Researcher: The target is the SOS-response repressor/protease from Pantoea, possibly just one domain of it: MEQLTDTQQRTLDFIRGYIRENGLSPTIAEIAEGMGWRSPNSAQIHVNALQQKGRLKVKRGANRGIVLTTTSFDCNNLALETAVRIMGIIEKAKCEKELWPDLRLQAAIHTEVINLMIKGVV

The starting binder is this nanobody: EVQLVESGGGLVQPGGSLRLSCVGSGRISRFANVGWYRQAPGQEPEFLARIFAGGSLEYADSVKGRFTISRDLAKSTVYLQMDYLKPEDTAVYYCNARSIGGRGEAWGQGTQVTVSS

Predicted complex (target, then binder):
Amino acid sequence: MEQLTDTQQRTLDFIRGYIRENGLSPTIAEIAEGMGWRSPNSAQIHVNALQQKGRLKVKRGANRGIVLTTTSFDCNNLALETAVRIMGIIEKAKCEKELWPDLRLQAAIHTEVINLMIKGVV
Amino acid sequence: EVQLVESGGGLVQPGGSLRLSCVGSGRISRFANVGWYRQAPGQEPEFLARIFAGGSLEYADSVKGRFTISRDLAKSTVYLQMDYLKPEDTAVYYCNARSIGGRGEAWGQGTQVTVSS
């Protein structure tokens, strides 16, 4: 997944939040208004870049046609948080010089996955 | 149903600093443009600063370099840090939130700032 510039990330965050709050995608004009851009052309450029990088698609001919892809989700932050928690469990098991039964390790990992789901990350 | 509450006003000596807060009823979010204005007695209202929903900042020339707008999205709060205050800054300060797409606008009740020795 290609990295976004800081401005591209803020644009994606705006679009994602707008859809969450309003139940429909913003128009190009609304993106420009929320980002503080004088010209809708600036918003169009950023939407095009986000589409080229696979973070959204635009339905041709639709008034509010921006659709976030499943990859527009911040997978890197989720994966990093999950990895840190899993590594913490593994290091605890190693450092204690204790034979953790497979069931104890599996339960600890399951608990962390459930906690991430409750936080609404997934 | 959007409600805004300003706080942090008061009496301050010239050259001093003051931080204003604008707290929304949970509706100041990344989906509204939030600005600060002030009005002194007998004067027209004056735009000071705005933070756009996407995070961009705008300042009036009269306060650029002395005032700083910022926000904490987790607390639904927008701040105006005012440094090097002058007697001419004495006014009632208002925050304003405008939802993107013309879906609503709200003003706070105002907070008094007085700069006097």

Modeller: Every structure and binding outcome we discuss is computed rather than measured.

Researcher: I only have budget for variants that improve binding. Does F52N in the nanobody, numbered sequentially, qualify?

Modeller: It doesn't; predicted binding drops sharply. F52, in CDR2, rests against the target's M35 and G36, at the end of a helix. With asparagine, the complex can't be placed reliably. A small polar amide probably can't replace the ring's broad nonpolar surface. The starting design remains our reference.

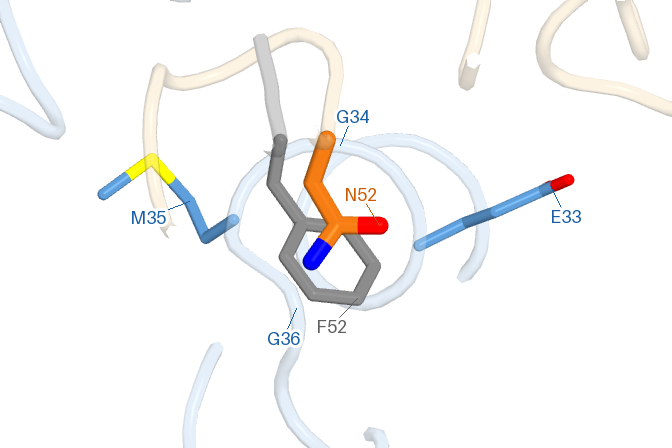
F52N beside target E33, G34, M35 and G36, with the old side chain gray, the new one orange and target residues blue. These views use one predicted model apiece and draw its polar contacts as dashes; the description keeps to bonds found in a majority of the models.

Researcher: Is N33S/F52N/I100H deleterious to binding?

Modeller: Yes, severely so in the prediction. In the reference, N33 of CDR1 hydrogen-bonds to the backbone of target E33, and I100 of CDR3 lies across target F14, Y18, E30, E33 and G34. The variant has no dependable binding position. F52N does that alone, so we can't judge the other substitutions.

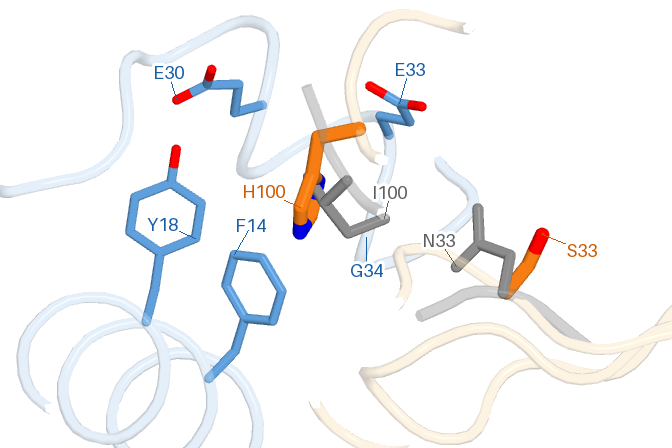
I100H and N33S near target F14, Y18, E30, E33 and G34, overlaid on the reference pose.

Researcher: Compared with the reference, does R30P/S56G/G104Y improve binding?

Modeller: No, predicted binding declines steeply. Originally, the binder's R30 grazes target D13 and F14, S56 hydrogen-bonds to the backbone of target M35, and G104 makes no lasting contact. The variant's placement is uncertain. Adding proline or swapping glycines could reshape the loops, but no single substitution can be blamed.

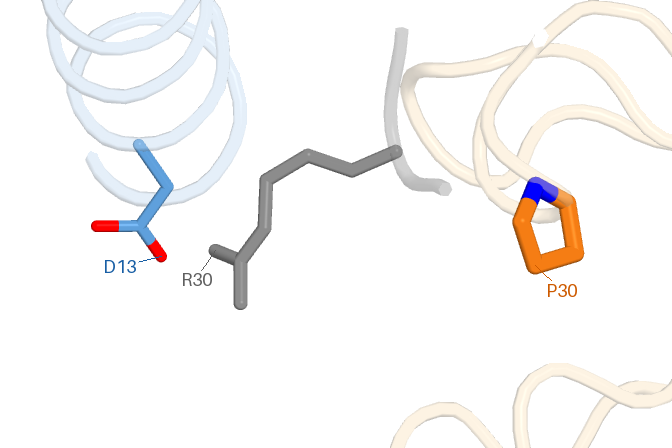
R30P near target D13, overlaid on the reference pose.

Researcher: Does R30Y/G54M/S99Y strengthen binding?

Modeller: No, modelled binding gets much weaker. The binder's R30 and S99 only brush the target, while G54 in CDR2 forms a backbone-to-backbone hydrogen bond with target G34. No convincing complex emerges for the variant. Methionine might crowd that close approach, though either tyrosine could also be responsible.

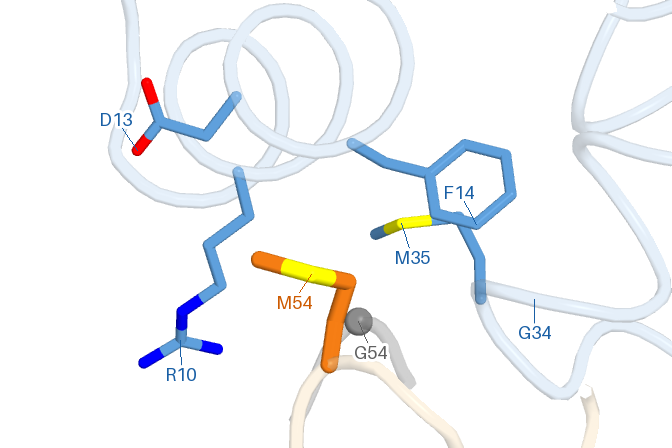
G54M with target R10, D13, F14, G34 and M35.

Researcher: Before I put R27N on the order sheet, does it hurt binding?

Modeller: No, it's predicted to be essentially neutral. R27 in CDR1 hardly reaches target E21 here, whereas asparagine hydrogen-bonds to it. An exposed hydrogen bond competes with water, which may explain the lack of gain. We keep R27.

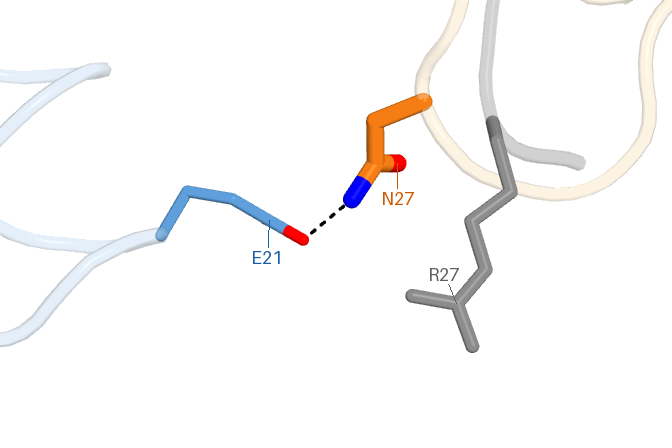
R27N and target E21.

Researcher: Would V34L/G54A/S56G bind less well than the reference?

Modeller: No, it's expected to bind far better. The binder's A54 keeps the backbone bond to target G34 and adds nonpolar contact with target F14 and M35. G56 gives up serine's bond to M35, and binder position 34 stays off the target with either residue. Elsewhere, the binder's F31 gains contact with target F14, while A53 loses it and I100 loses target G34. The added methyl at 54 is a tempting explanation, but the substitutions arrive together. All three carry forward into the new reference.

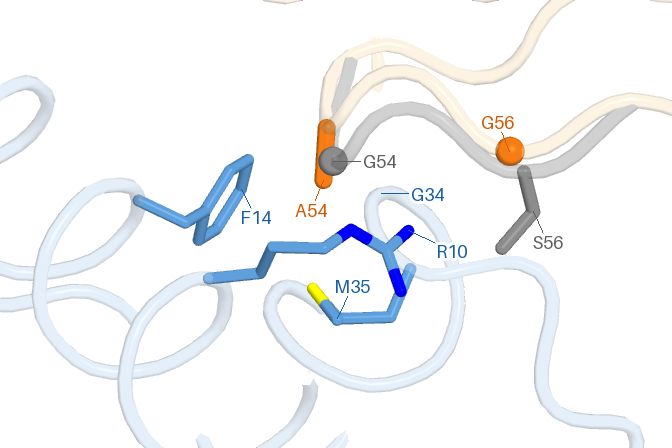
G54A and S56G with target R10, F14, G34 and M35.

Researcher: Does S99D earn a place in my budget by improving binding?

Modeller: It doesn't; computed binding falls a long way. At this CDR3 position, serine and aspartate both just skim target E33. The binder's R30 also moves away from the like-charged target R20, which shouldn't hurt. The contacts don't explain the loss, though repulsion between aspartate and E33 is plausible. S99 stays.

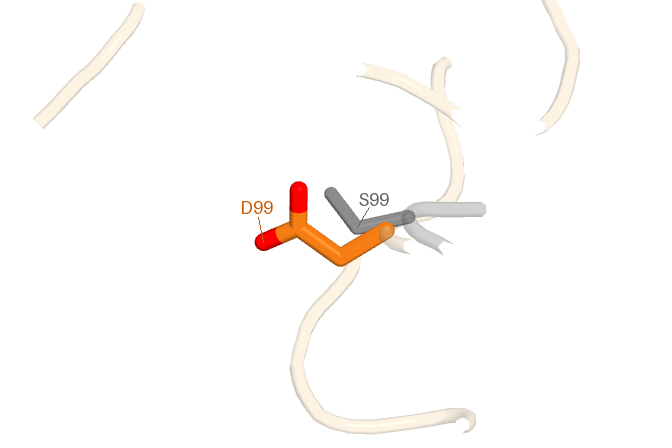
S99D, with no target residue close enough to be drawn.

Researcher: Is A53G deleterious?

Modeller: Yes, it's predicted to be highly deleterious. A53 in CDR2 nestles against target G34 and hydrogen-bonds to it, backbone to backbone. With glycine, the binder has no well-defined position. Removing the methyl may both reduce the fit and loosen the loop presenting that bond.

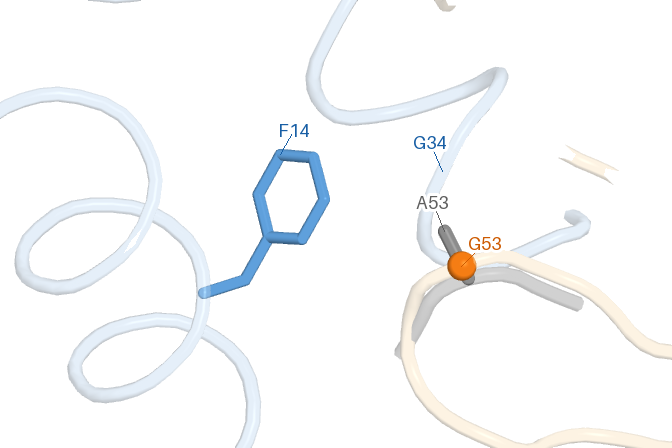
A53G with target F14 and G34.

Researcher: Does A53G/A54G/R103K improve on the reference?

Modeller: No, modelled binding declines greatly. Both glycines keep their backbone bonds to target G34, but the side-chain contacts with target G34, F14 and M35 disappear. In CDR3, R103 hydrogen-bonds to target Y18 and forms a salt bridge with E30, while sitting near the like-charged R64. Lysine merely grazes target N22. A53G is very damaging alone, so the others needn't be at fault.

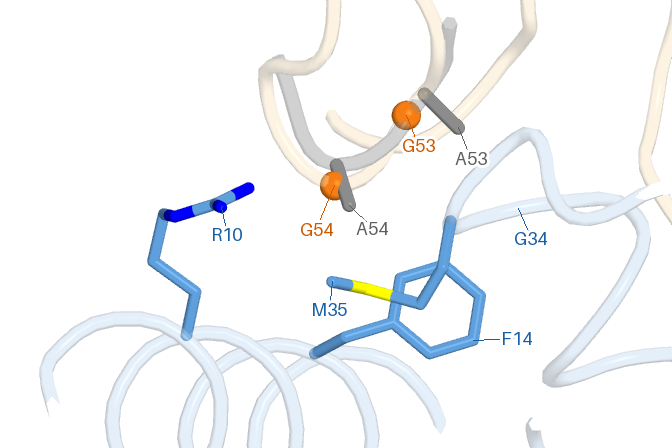
A53G and A54G with target R10, F14, G34 and M35.

Researcher: Does I100F strengthen binding?

Modeller: Yes, the prediction is that it does. Phenylalanine keeps isoleucine's contacts with target F14, Y18, E30 and E33 and also reaches G34. A larger, flat ring probably suits this patch of aromatic rings and glutamate side-chain carbons. CDR1 shifts too: R27 now lies against target E21 and forms a salt bridge with it, S29 hydrogen-bonds to E21, and F31 leaves target F14 and G17. The reference now includes F100.

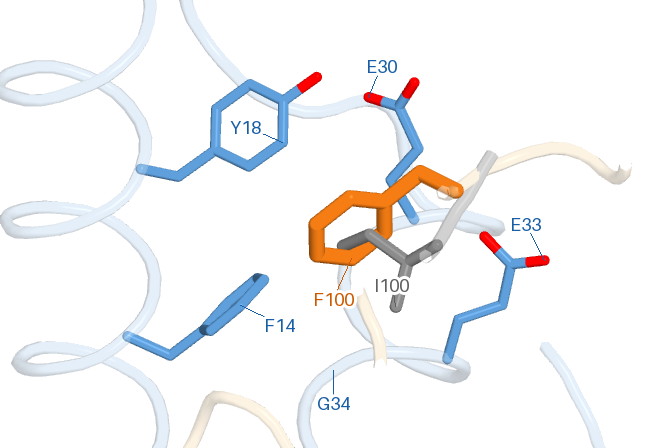
I100F with target F14, Y18, E30, E33 and G34.

Researcher: If I order A54G, does binding suffer?

Modeller: No, it's computed to be about neutral. Glycine loses the contacts with target F14 and M35 but retains the backbone bond to G34. The binder's A32 gains contact with target E33, and R103 loses its salt bridge to target E30. So the methyl looks dispensable with F100 present, another reason not to credit it alone for round 6. The reference keeps A54.

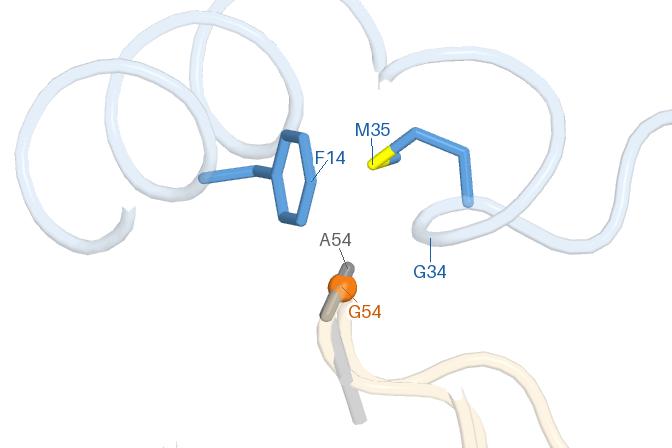
A54G with target F14, G34 and M35.

Researcher: Would A53E/G101T/R103A bind less well than the reference?

Modeller: Yes, far less well by prediction. In the reference, A53 fits against target F14 and G34, the G101 backbone hydrogen-bonds to target E33, and R103 pairs with target E30. The variant can't be positioned with confidence. Glutamate seems ill suited to the snug site at 53, near an already acidic helix, but its effect isn't isolated.

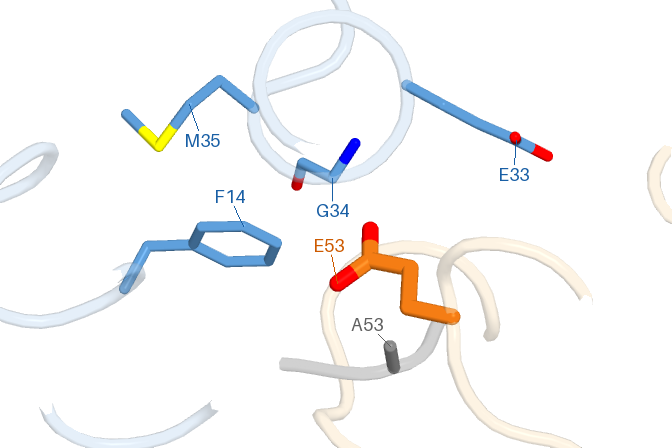
A53E with target F14, E33, G34 and M35.

Researcher: Does R103K alone qualify for my budget?

Modeller: It doesn't; predicted binding is flat. Arginine forms a salt bridge with target E30 but also lies near the positive target R64. Lysine has no persistent contact, so attraction and repulsion may be lost together. R103 stays, though its salt bridge appears optional.

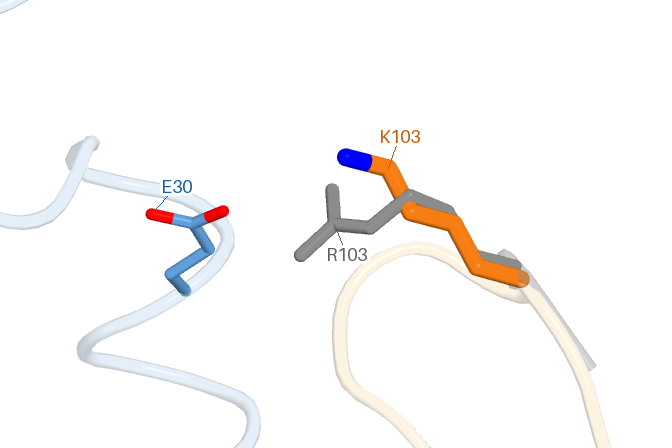
R103K and target E30.

Researcher: Is R27H/F52N/F100Y deleterious?

Modeller: Yes, strongly so in the model. It replaces the residues that pair with target E21, cover M35 and G36, and fill the patch around F14 and Y18. No reliable complex results. Since F52N is very harmful alone in round 1, this says little about histidine at 27 or tyrosine at 100.

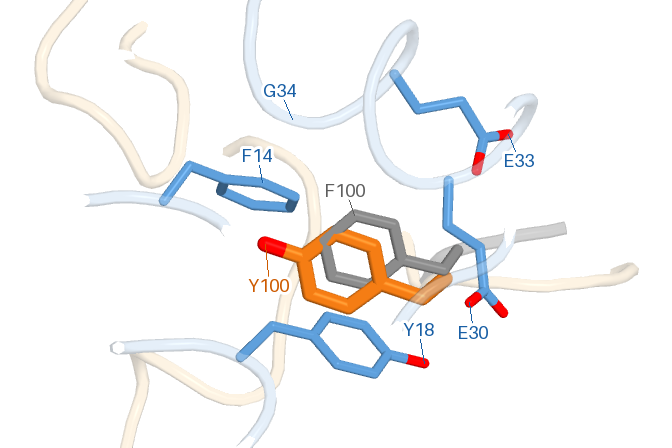
F100Y with target F14, Y18, E30, E33 and G34, overlaid on the reference pose.

Researcher: Against the reference, does R30H/A53S/G102R improve binding?

Modeller: No, predicted binding declines. The binder's H30 lies against target E21 and hydrogen-bonds to it, where arginine only brushes it, but R27 loses its close fit there. S53 preserves alanine's contacts with target F14 and G34, including the backbone bond. R102 doesn't hold onto the target, whereas glycine skims E33. These contacts reveal no clear cause, and the reference stands.

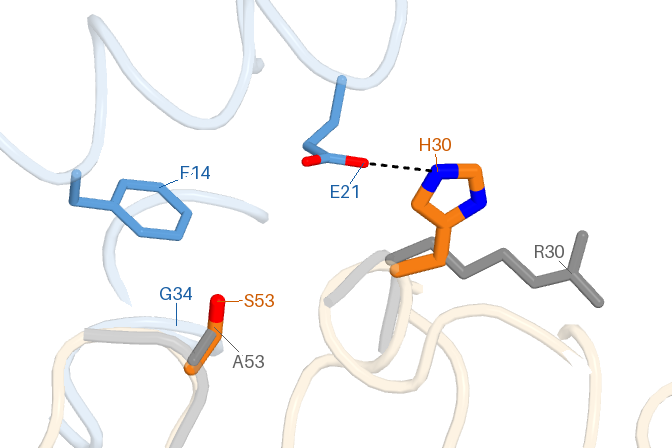
A53S and R30H with target F14, E21 and G34.

Researcher: Does R27Y strengthen binding?

Modeller: No, it's expected to weaken it. Tyrosine still lies against target E21 but can't form the salt bridge, so the lost charge pairing is the likely cost. That fits the neutral R27N in round 5, where the reference has no such bridge to lose.

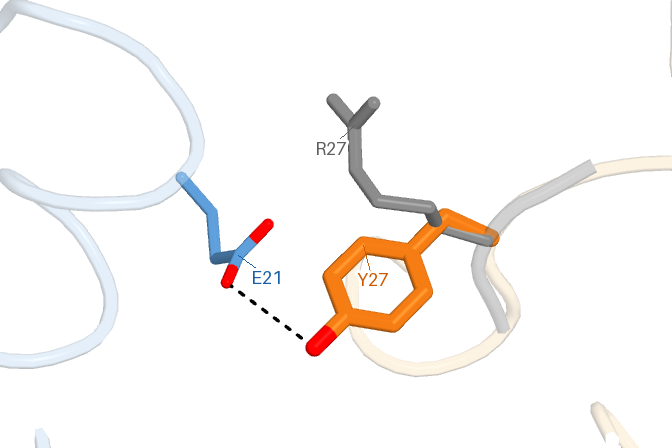
R27Y and target E21.

Researcher: Before F100L goes on the order sheet, does it hurt binding?

Modeller: Yes, modelled binding suffers. Leucine keeps target F14, E30, E33 and G34 but loses Y18. The binder's F31 moves onto target F14, G17 and Y18, while R27 loses its close fit to target E21, S29 its hydrogen bond there, and A53 its contact with target F14. Both leucine and isoleucine trail phenylalanine, suggesting that ring size and shape matter beyond hydrophobicity.

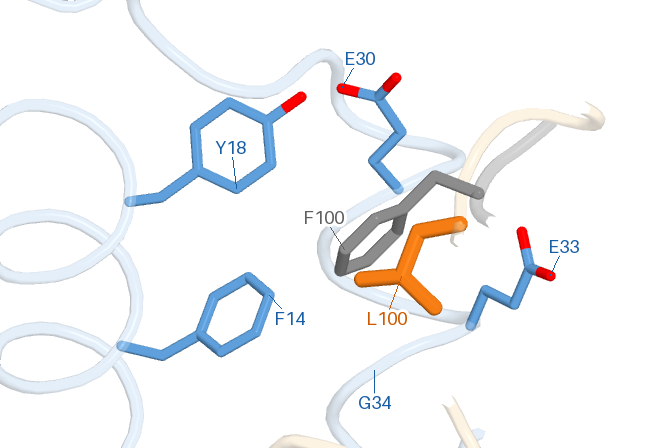
F100L with target F14, Y18, E30, E33 and G34.

Researcher: Would F52R bind less well than the reference?

Modeller: Yes, much less well in the prediction. Phenylalanine covers target M35 and G36, while the arginine variant settles into no trustworthy arrangement. A short neutral polar residue and a long charged one both fare badly, which points to a need for nonpolar surface here.

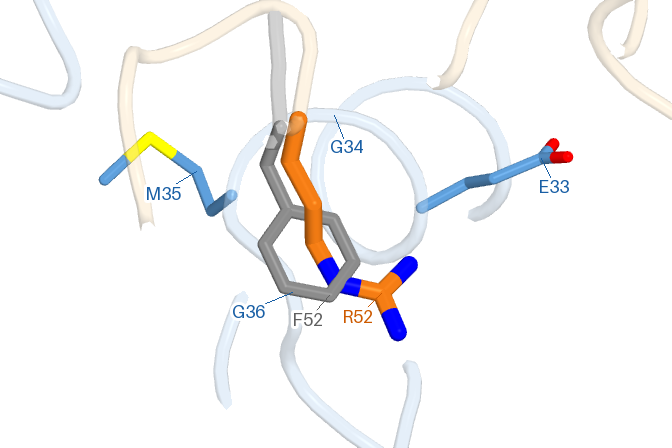
F52R with target E33, G34, M35 and G36.

Researcher: Does G101N improve binding enough to qualify for the budget?

Modeller: It doesn't; computed binding is unchanged overall. Asparagine keeps the backbone bond to target E33, and it also touches and hydrogen-bonds to target E30. Meanwhile, the binder's R103 loses its salt bridge to E30, so one interaction may simply replace another. G101 stays.

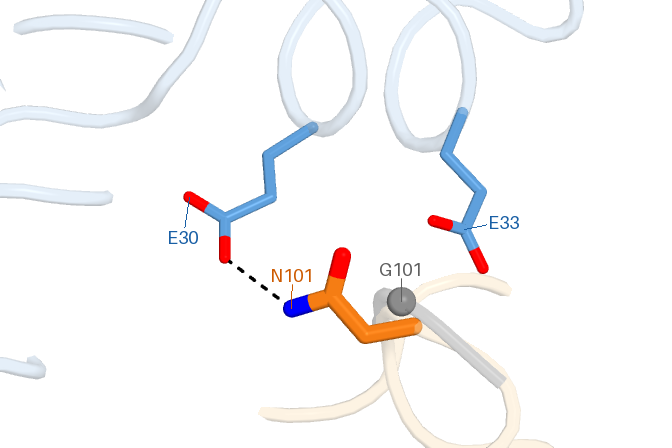
G101N with target E30 and E33.

Researcher: Which design is best overall?

Modeller: The reference from round 10, carrying V34L/G54A/S56G/I100F. It's predicted to bind far better than the start, with moderate confidence in the modelled interface. Its sequence is: EVQLVESGGGLVQPGGSLRLSCVGSGRISRFANLGWYRQAPGQEPEFLARIFAAGGLEYADSVKGRFTISRDLAKSTVYLQMDYLKPEDTAVYYCNARSFGGRGEAWGQGTQVTVSS

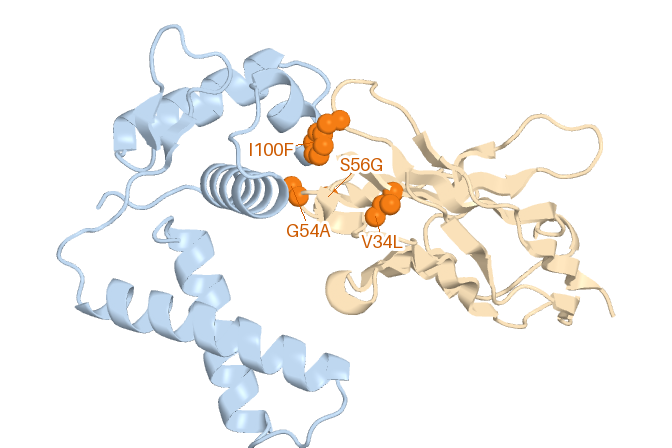
The whole final complex, with the target pale blue, the binder pale orange and side chains that differ from the start as orange spheres.

Researcher: What does this target want from a binder?

Modeller: The predictions favor nonpolar cover of its helical surface, supported by backbone hydrogen bonds. At binder position 100, phenylalanine spans target F14, Y18, E30, E33 and G34 and does better than isoleucine or leucine. At 52, they favor phenylalanine over target M35 and G36. Positions 53 and 54 bond to the backbone of target G34 and suit small residues: alanine at 53, and alanine or glycine at 54. L34 and G56 belong to the largest gain, though their separate roles are unresolved.

Around that core, the predictions favor arginine at 27 pairing with target E21, alongside S29, and retain the backbone bond from 101 to target E33. Asparagine at 101 and lysine at 103 are tolerated without benefit. They argue against polar or charged replacements at 52, glycine at 53, aspartate at 99 and tyrosine at 27. An extra hydrogen bond at the rim is not, by itself, enough to improve predicted binding.